# Side-chain recognition between a minibinder and an ECF-like sigma factor

Target, an ECF-like RNA polymerase sigma-70 protein from Rhodopirellula sallentina: MAFSNYTKTSPFSFIRKDTITTNESSPAQVEDQREKMYLSLFDASHRVIRLYLRSLLPTQNDVEDVFQETSLVMWREFDRFEMGTNFGAWACSIAYNQVRAWRTRQQRERLRFSDDMTQMLSDEYIDHADHYDDRIRALDQCIEHLPAHQRLLIDKRCRQEMPFEAIAAEVQRPEASIRTVVSRIRKSLRECVNRKMNQNS

Starting minibinder, 80 residues: DDDDEEIFELKLYTVDAVMKSNLSESKKEELFEEIEELKQQYMRSFGSDDDEDSEEKRKEIRKKIKKELKKILKEVEKSN

Predicted structure:
């Protein structure tokens, strides 16, 4: 259940420790005190939330994306938080839901990634020959069967056009190793497509 | 693939169980860092060649991860 909707601004700016004060006991002053309380609790627990996410998610970009989504929900739902209970546990229950949403999105994006990757690789594997639609379907199936982290590596390199250095930093591997893995994934996809086309012909 | 999905679900269940446990906050952080280290070991294995030895090594790492996660779950269950 969503908490109060009376505050619609993103909580991300207060991670930079912005402070809001008022001089009177008014609705604005009550809201200011609630914002200060939230910032204090958030500051005390964001490390645990990040550790929670780092243990689950494959890349630092995924961690930051889900952390930002989690933080937004936490801020919107804060008026439902029961004071005196464990804020970190409450926050991680929200993070759990965001990880689930991220996983569902990854499964959907596997289909979109397959379409995008198919188009990007089609000239390499399919030279405008007959059976174009069959080859696209084969590549789509081959991409779908890649492990999620391999799909993410190919997506970052091929669709997002990230430099290998940046990808390597995210996964804490040498750049040369990432180059080798990406090259082998591309070769594996080519072999997979060729096998499926031979089975269907 | 099926192993990778099974491992993700086990990690998620394990991490959530740790967070909801009666363990101290410092112990929870220790366990999260342990799980992250297992994840990093797994990720580092993908920079290797895809020959038979590298694939077998990845299977051993996946088996180790499942075993370690189940040990953590057992520890959490005792704390509840």
């Amino acid at each position: 259940m969503a908490f109060s909707n009376y505050t619609k601004t993103s909580p991300f700016s207060f991670i930079r420790k912005d402070t809001i004060t008022t001089n009177e006991s008014s609705p604005a002053q009550v809201e200011d005190q609630r914002e200060k309380m939230y910032l204090s609790l958030f500051d005390a627990s964001h490390r645990v939330i990040r550790l929670y996410l780092r243990s689950l998610l494959p890349t630092q970009n995924d961690v930051e994306d889900v952390f930002q989504e989690t933080s937004l929900v936490m801020w919107r739902e804060f008026d439902r938080f029961e004071m005196g209970t464990n804020f970190g546990a409450w926050a991680c229950s929200i993070a759990y839901n965001q990880v689930r949403a991220w996983r569902t999105r990854q499964q959907r994006e596997r289909l979109r990634f397959s379409d995008d990757m198919t188009q990007m690789l089609s000239d390499e594997y399919i030279d405008h020959a007959d059976h174009y639609d069959d080859r696209i379907r084969a590549l789509d199936q081959c991409i779908e069967h890649l492990p999620a982290h391999q799909r993410l590596l190919i997506d970052k390199r091929c669709r997002q056009e990230m430099p290998f250095e940046a990808i390597a930093a995210e996964v804490q591997r040498p750049e040369a190793s990432i180059r080798t893995v990406v090259s082998r994934i591309r070769k594996s996809l080519r072999e997979c497509v060729n096998r499926k086309m031979n089975q269907n012909s | 693939d099926d192993d990778d999905e099974e491992i993700f679900e086990l990690k998620l269940y394990t991490v959530d169980a740790v967070m909801k446990s009666n363990l101290s906050e410092s112990k929870k952080e220790e366990l999260f860092e342990e799980i992250e280290e297992l994840k990093q070991q797994y990720m580092r294995s993908f920079g290797s060649d895809d020959d038979e030895d590298s694939e077998e090594k990845r299977k051993e790492i996946r088996k180790k991860i499942k075993k370690e996660l189940k040990k953590i779950l057992k520890e959490v269950e005792k704390s509840n």

The target site was mostly helical. A hydrophobic stretch including Val48, Leu51, Tyr52, Leu56, Tyr96 and Val99 was bordered by Arg47, Arg54, Arg100 and Arg103. The binder laid its first two helices across this surface, meeting the hydrophobic residues largely with nonpolar side chains and the arginines with glutamates.

Every structure and outcome here was computed, and none comes from an experiment. Each mutant carried one edit to the binder and was compared with the parent, the best design up to that point.

## 1. p.Val15Arg

Val15, on binder helix 1, rested against the target's Tyr52 and Leu56. With arginine in its place, computed binding went down sharply. The mutant had no reliable placement on the target, probably because a long, charged side chain could not fit against this hydrophobic pair.

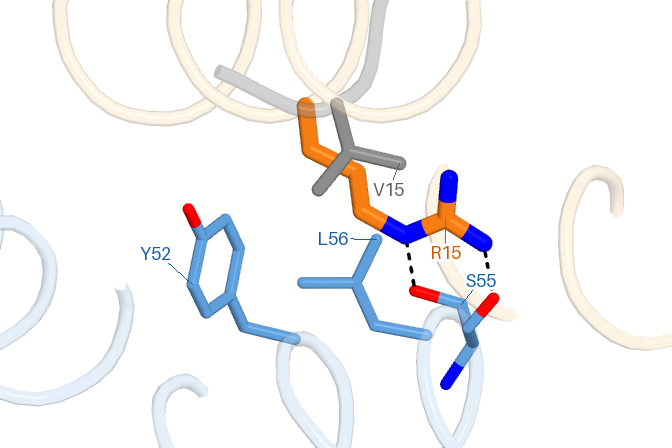
The p.Val15Arg edit, with the old side chain in gray, the new one in orange, and target residues Tyr52, Ser55 and Leu56 in blue. Throughout, dashed lines are the polar contacts of just the one model drawn; the text follows the consensus of the predictions, so the two can differ.

## 2. p.Leu12Gln

One turn earlier, the binder's Leu12 lay among target residues Leu56, Tyr96 and Arg100. The glutamine mutant ranked far lower, and its binding geometry was uncertain. Glutamine is close to leucine in size, so the likely cost was putting a polar amide where a hydrocarbon had been packed.

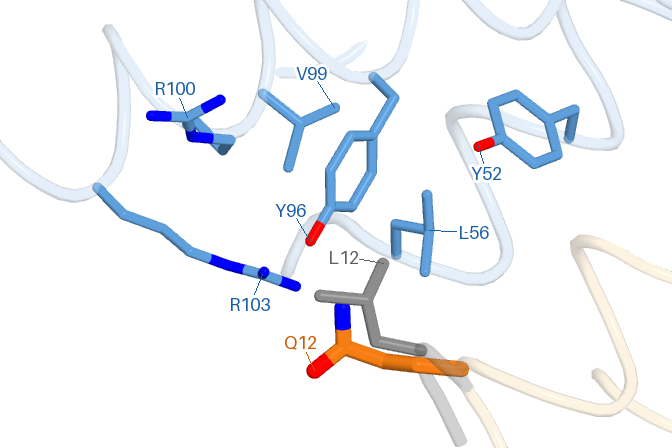
The p.Leu12Gln edit near target residues Leu56, Tyr96 and Arg100.

## 3. p.Glu25Gln

Glu25, early in binder helix 2, only grazed the target's Val48. Exchanging its carboxylate for an amide was predicted to strengthen binding, and the mutant became the parent.

Gln25 still just brushed Val48, while far away the binder's Asp1 and Asp4 picked up contacts with target His145 and Ala148, respectively. A neutral group may sit more comfortably beside valine, but the local contacts did not explain the gain.

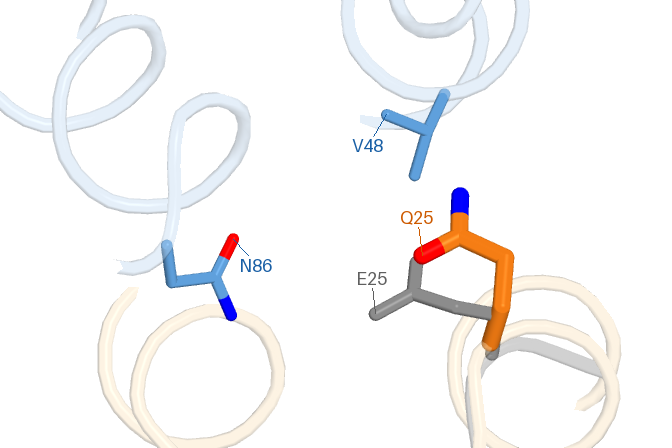
The p.Glu25Gln edit with target residues Val48 and Asn86.

## 4. p.Leu12Tyr

This edit put an aromatic ring in place of the leucine that touched target Leu56, Tyr96 and Arg100. The modelled interface deteriorated severely, leaving no trustworthy arrangement of the two proteins. Together with the glutamine result, this suggested that the position was sensitive to shape as well as polarity.

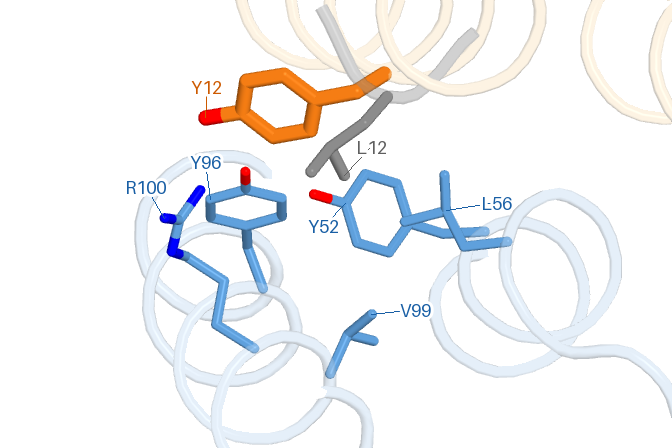
The p.Leu12Tyr edit among target residues Tyr52, Leu56, Tyr96 and Arg100.

## 5. p.Asp16Ser

In the parent, Asp16 on helix 1 hydrogen-bonded to the target's Tyr52 and leaned on its Tyr96. Serine was expected to enhance affinity, and the edit was carried forward alongside Gln25.

Ser16 kept the hydrogen bond but gave up the Tyr96 contact. The binder's Met19 traded target Ala89 for Ile49, its Lys20 reached Ala89 and Cys92, and its Asp4 and Lys11 each lost a contact. A small, neutral hydroxyl probably satisfied Tyr52 without the cost of partly burying a charge.

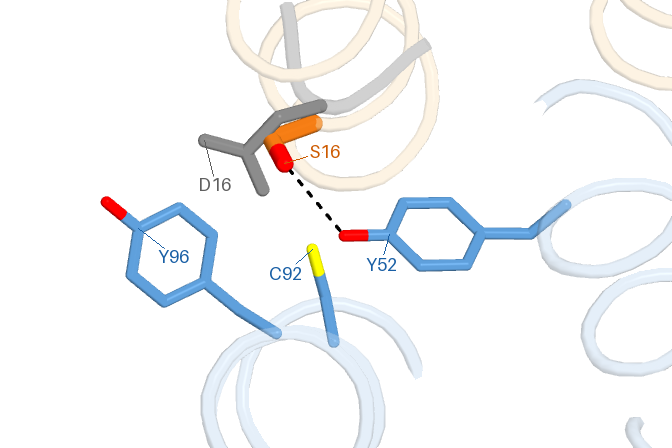
The p.Asp16Ser edit with target residues Tyr52, Cys92 and Tyr96.

## 6. p.Val15Ala

Here the valine facing target Tyr52 and Leu56 was trimmed to a methyl group. Computed binding went up, and the new parent held Ala15, Ser16 and Gln25.

Alanine retained both contacts, although the binder's Gln25 drew away from target Val48. Given the arginine result, space here appeared to be tight, and a smaller side chain may have let helix 1 settle more comfortably.

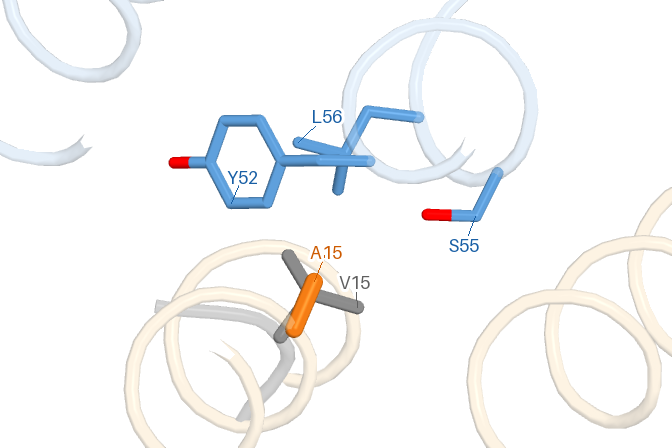
The p.Val15Ala edit facing target residues Tyr52, Ser55 and Leu56.

## 7. p.Met43Tyr

Met43, late in binder helix 2, made glancing contact with Pro58 in a target loop. The tyrosine mutant ranked about level with the parent, which was retained.

The ring did pack against Pro58, as aromatic rings often do with proline. Meanwhile, the binder's Gln25 exchanged a hydrogen bond to the backbone of target Ala44 for contact with Val48. The added packing may have been too peripheral to matter.

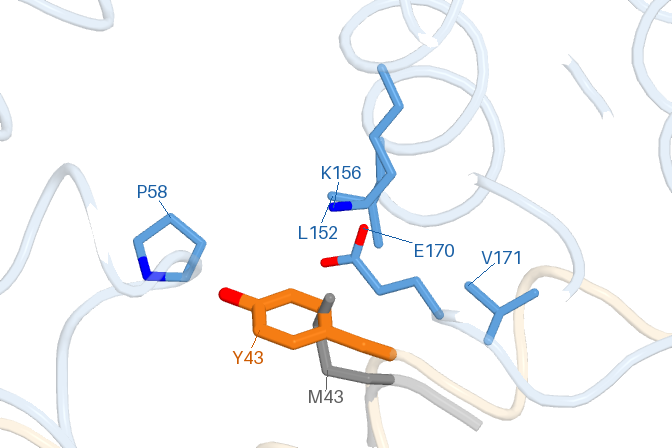
The p.Met43Tyr edit near target residues Pro58, Leu152 and Val171.

## 8. p.Phe8Asp

Phe8, on binder helix 1, lay against the target's Val99 and Arg103. Aspartate in its place was predicted to weaken binding.

Asp8 reached Arg103 only through a hydrogen bond from its own backbone, and the salt bridge to that arginine passed from the binder's Glu5 to Glu9. Binder Leu12 and Gln25 also gained contacts, but these apparently could not make up for the lost ring packing. A nearby arginine was not enough to make this a good place for an acid.

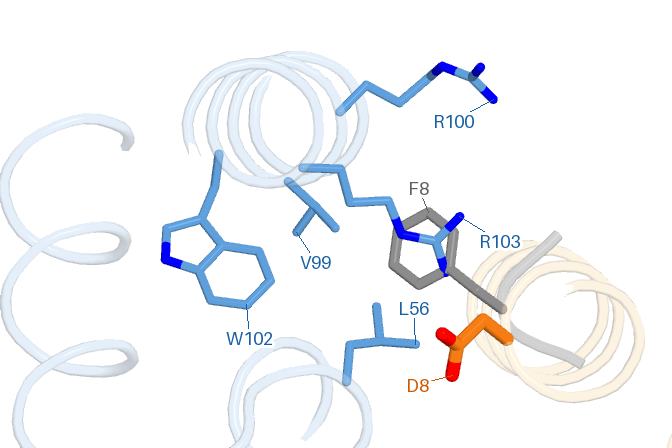
The p.Phe8Asp edit with target residues Val99, Arg100 and Arg103.

## 9. p.Asp50Pro

Asp50 sat in the loop after binder helix 2 and had no lasting partner on the target. Proline left computed binding essentially unchanged, so it was not adopted. Pro50 touched target Arg184, and the binder's Gln25 again swapped its Ala44 hydrogen bond for Val48 contact. The loop seemed to tolerate a constrained residue without profiting from it.

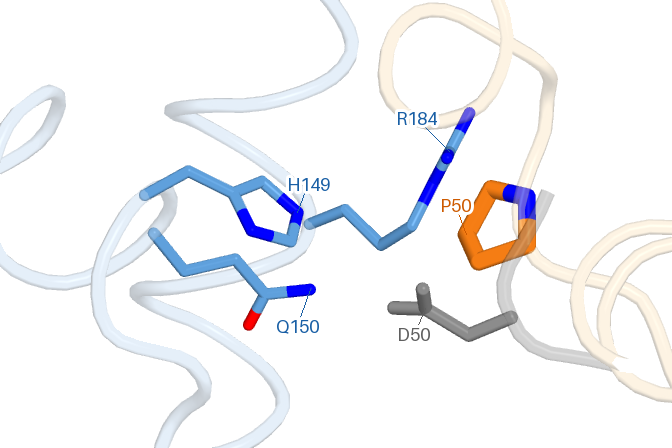
The p.Asp50Pro edit near target residues His149, Gln150 and Arg184.

## 10. p.Glu56Lys

This edit reversed the charge of Glu56, a residue on binder helix 3 with no persistent target contact. The modelled interface neither improved nor deteriorated appreciably, and the parent stood. Lys56 found no partner either, so the position was probably too remote for its charge to count.

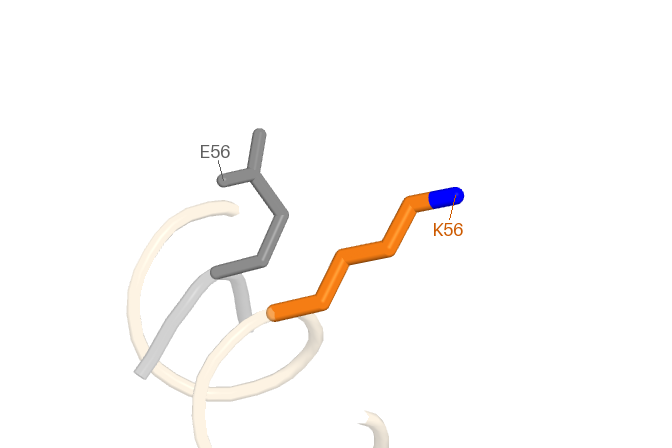
The p.Glu56Lys edit, with no target residue close enough to be drawn.

## 11. p.Lys28Pro

Lys28, within binder helix 2, touched the target's Val48 only lightly. The proline mutant was expected to reduce affinity greatly, and no dependable complex emerged.

So faint a contact was unlikely to explain the drop. Proline lacks the amide hydrogen that a helix needs, and it may have distorted the segment presenting binder Glu29 and Phe32 to the target.

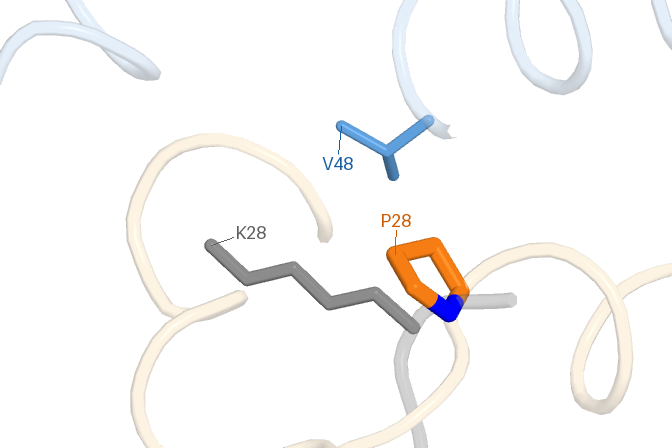
The p.Lys28Pro mutant laid onto the parent's pose, beside target Val48.

## 12. p.Arg58Glu

Arg58, also on binder helix 3, did not consistently reach the target. With glutamate there, the ranking hardly moved, and the edit was set aside. Glu58 just skimmed target His149, presumably too weak an encounter to register.

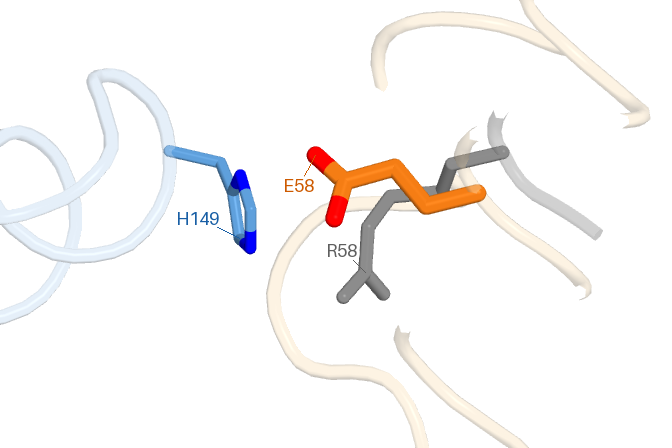
The p.Arg58Glu edit with target His149.

## 13. p.Lys39Phe

From binder helix 2, Lys39 hydrogen-bonded to the backbone of target Arg54 and Leu57, where a helix gave way to a loop. Computed binding went down steeply with phenylalanine, and the mutant could not be placed with confidence.

The end of a helix exposes carbonyl oxygens that suit a positively charged hydrogen-bond donor. A phenyl ring cannot donate such bonds, and its bulk may have added to the penalty.

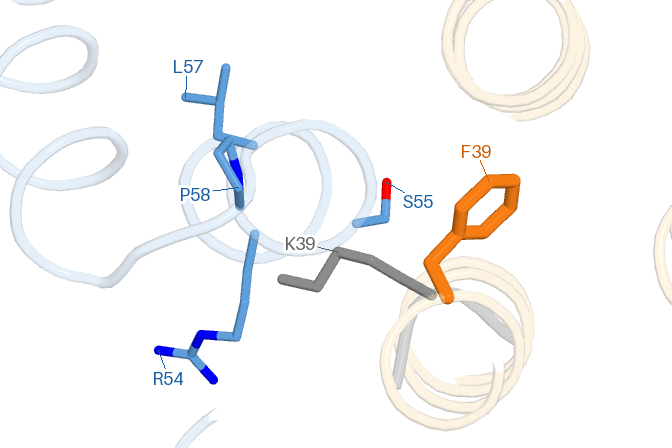
The p.Lys39Phe mutant laid onto the parent's pose, with target residues Arg54, Ser55, Leu57 and Pro58.

## 14. p.Leu12Arg

Leu12, still in contact with target Leu56, Tyr96 and Arg100, was exchanged for arginine. The mutant ranked lower than the parent.

Arg12 kept Leu56 and Tyr96 but not Arg100, which also lost its salt bridge to binder Glu9. The binder's Phe8 shifted from target Val99 to Leu56, and Ala15 lost Leu56; new hydrogen bonds from binder Lys11 and Lys20 did not compensate. Arginine's flexible hydrocarbon stem may have imitated leucine in part, which could explain a milder penalty than with glutamine or tyrosine, while its charge probably repelled Arg100.

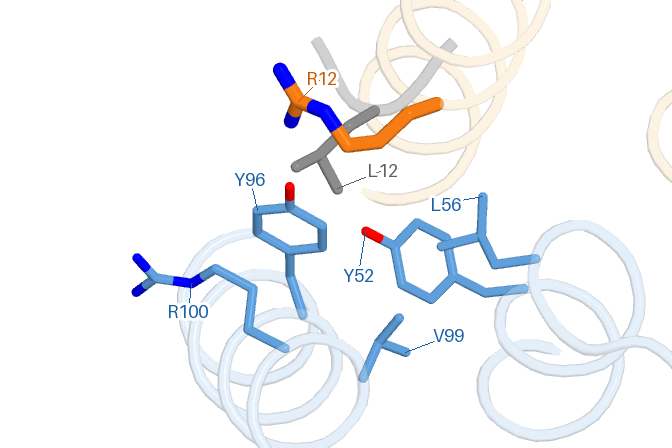
The p.Leu12Arg edit among target residues Leu56, Tyr96 and Arg100.

## 15. p.Asp50Leu

The binder's loop residue Asp50, which lacked a steady target partner, was made hydrophobic. Predicted affinity stayed about the same, and the parent was kept. Leu50 made only marginal contact with target His149. As with proline, the position appeared to contribute little.

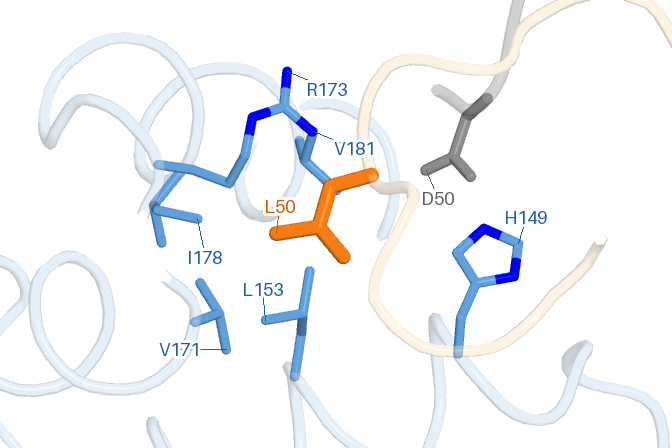
The p.Asp50Leu edit, with the parent binder laid onto the new pose, near target residues His149, Arg173 and Val181.

## 16. p.Phe8Tyr

This edit added a hydroxyl to the binder ring that lay on target Val99 and Arg103. The modelled interface deteriorated.

Tyr8 held on to Arg103 but lost Val99. Elsewhere, binder Lys11 gained target Leu56, and Gln25 traded its Ala44 hydrogen bond for Val48 contact. Both tyrosine and aspartate gave up Val99, suggesting that this position needed a wholly nonpolar side chain able to reach it.

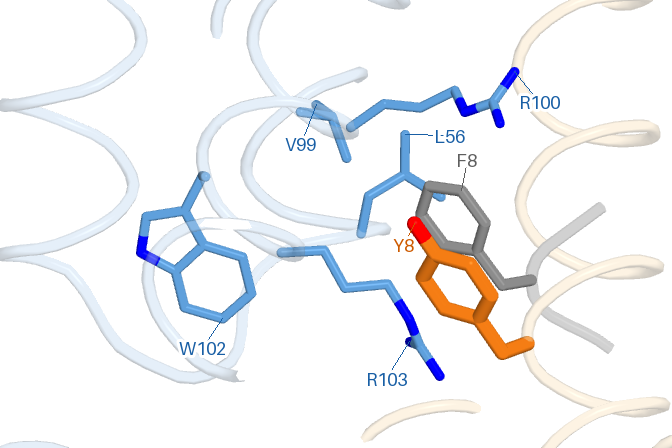
The p.Phe8Tyr edit with target residues Val99, Trp102 and Arg103.

## The resulting design

The best design was the mutant from trial 6, combining p.Val15Ala, p.Asp16Ser and p.Glu25Gln. It ranked far higher than the starting binder, and its interface was predicted with confidence.

Final sequence: DDDDEEIFELKLYTASAVMKSNLSQSKKEELFEEIEELKQQYMRSFGSDDDEDSEEKRKEIRKKIKKELKKILKEVEKSN

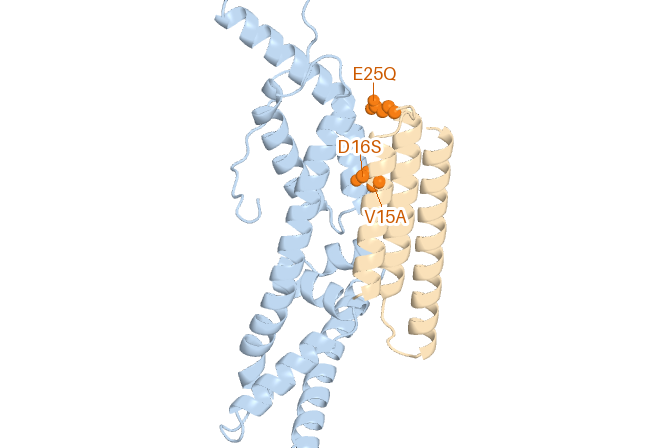
The whole final complex, with the target in pale blue, the binder in pale orange, and the side chains that differ from the start as orange spheres.

## What the target wants from a binder

The predictions favored a closely fitted nonpolar face on binder helix 1: phenylalanine at 8 for target Val99 and Arg103, leucine at 12 for Leu56, Tyr96 and Arg100, and a small alanine at 15 for Tyr52 and Leu56. They preferred neutral polar residues to acids at 16 and 25, where serine hydrogen-bonded to target Tyr52 and glutamine to the backbone of Ala44. At 39 they favored lysine, a donor for the backbone of target Arg54 and Leu57.

The binder's Met19 and Phe32 packed around target Val48 and Tyr52, while its Glu5, Glu9 and Glu29 paired with target Arg103, Arg100 and Arg47, respectively. These positions were never edited, so their importance was inferred from contacts alone.

The predictions disfavored polar or charged groups at binder positions 8 and 12, bulkier side chains at 12 and 15, an aromatic ring at 39, and proline within helix 2 at 28. The edits tried at 43, 50, 56 and 58 made little computed difference, even when they added a contact.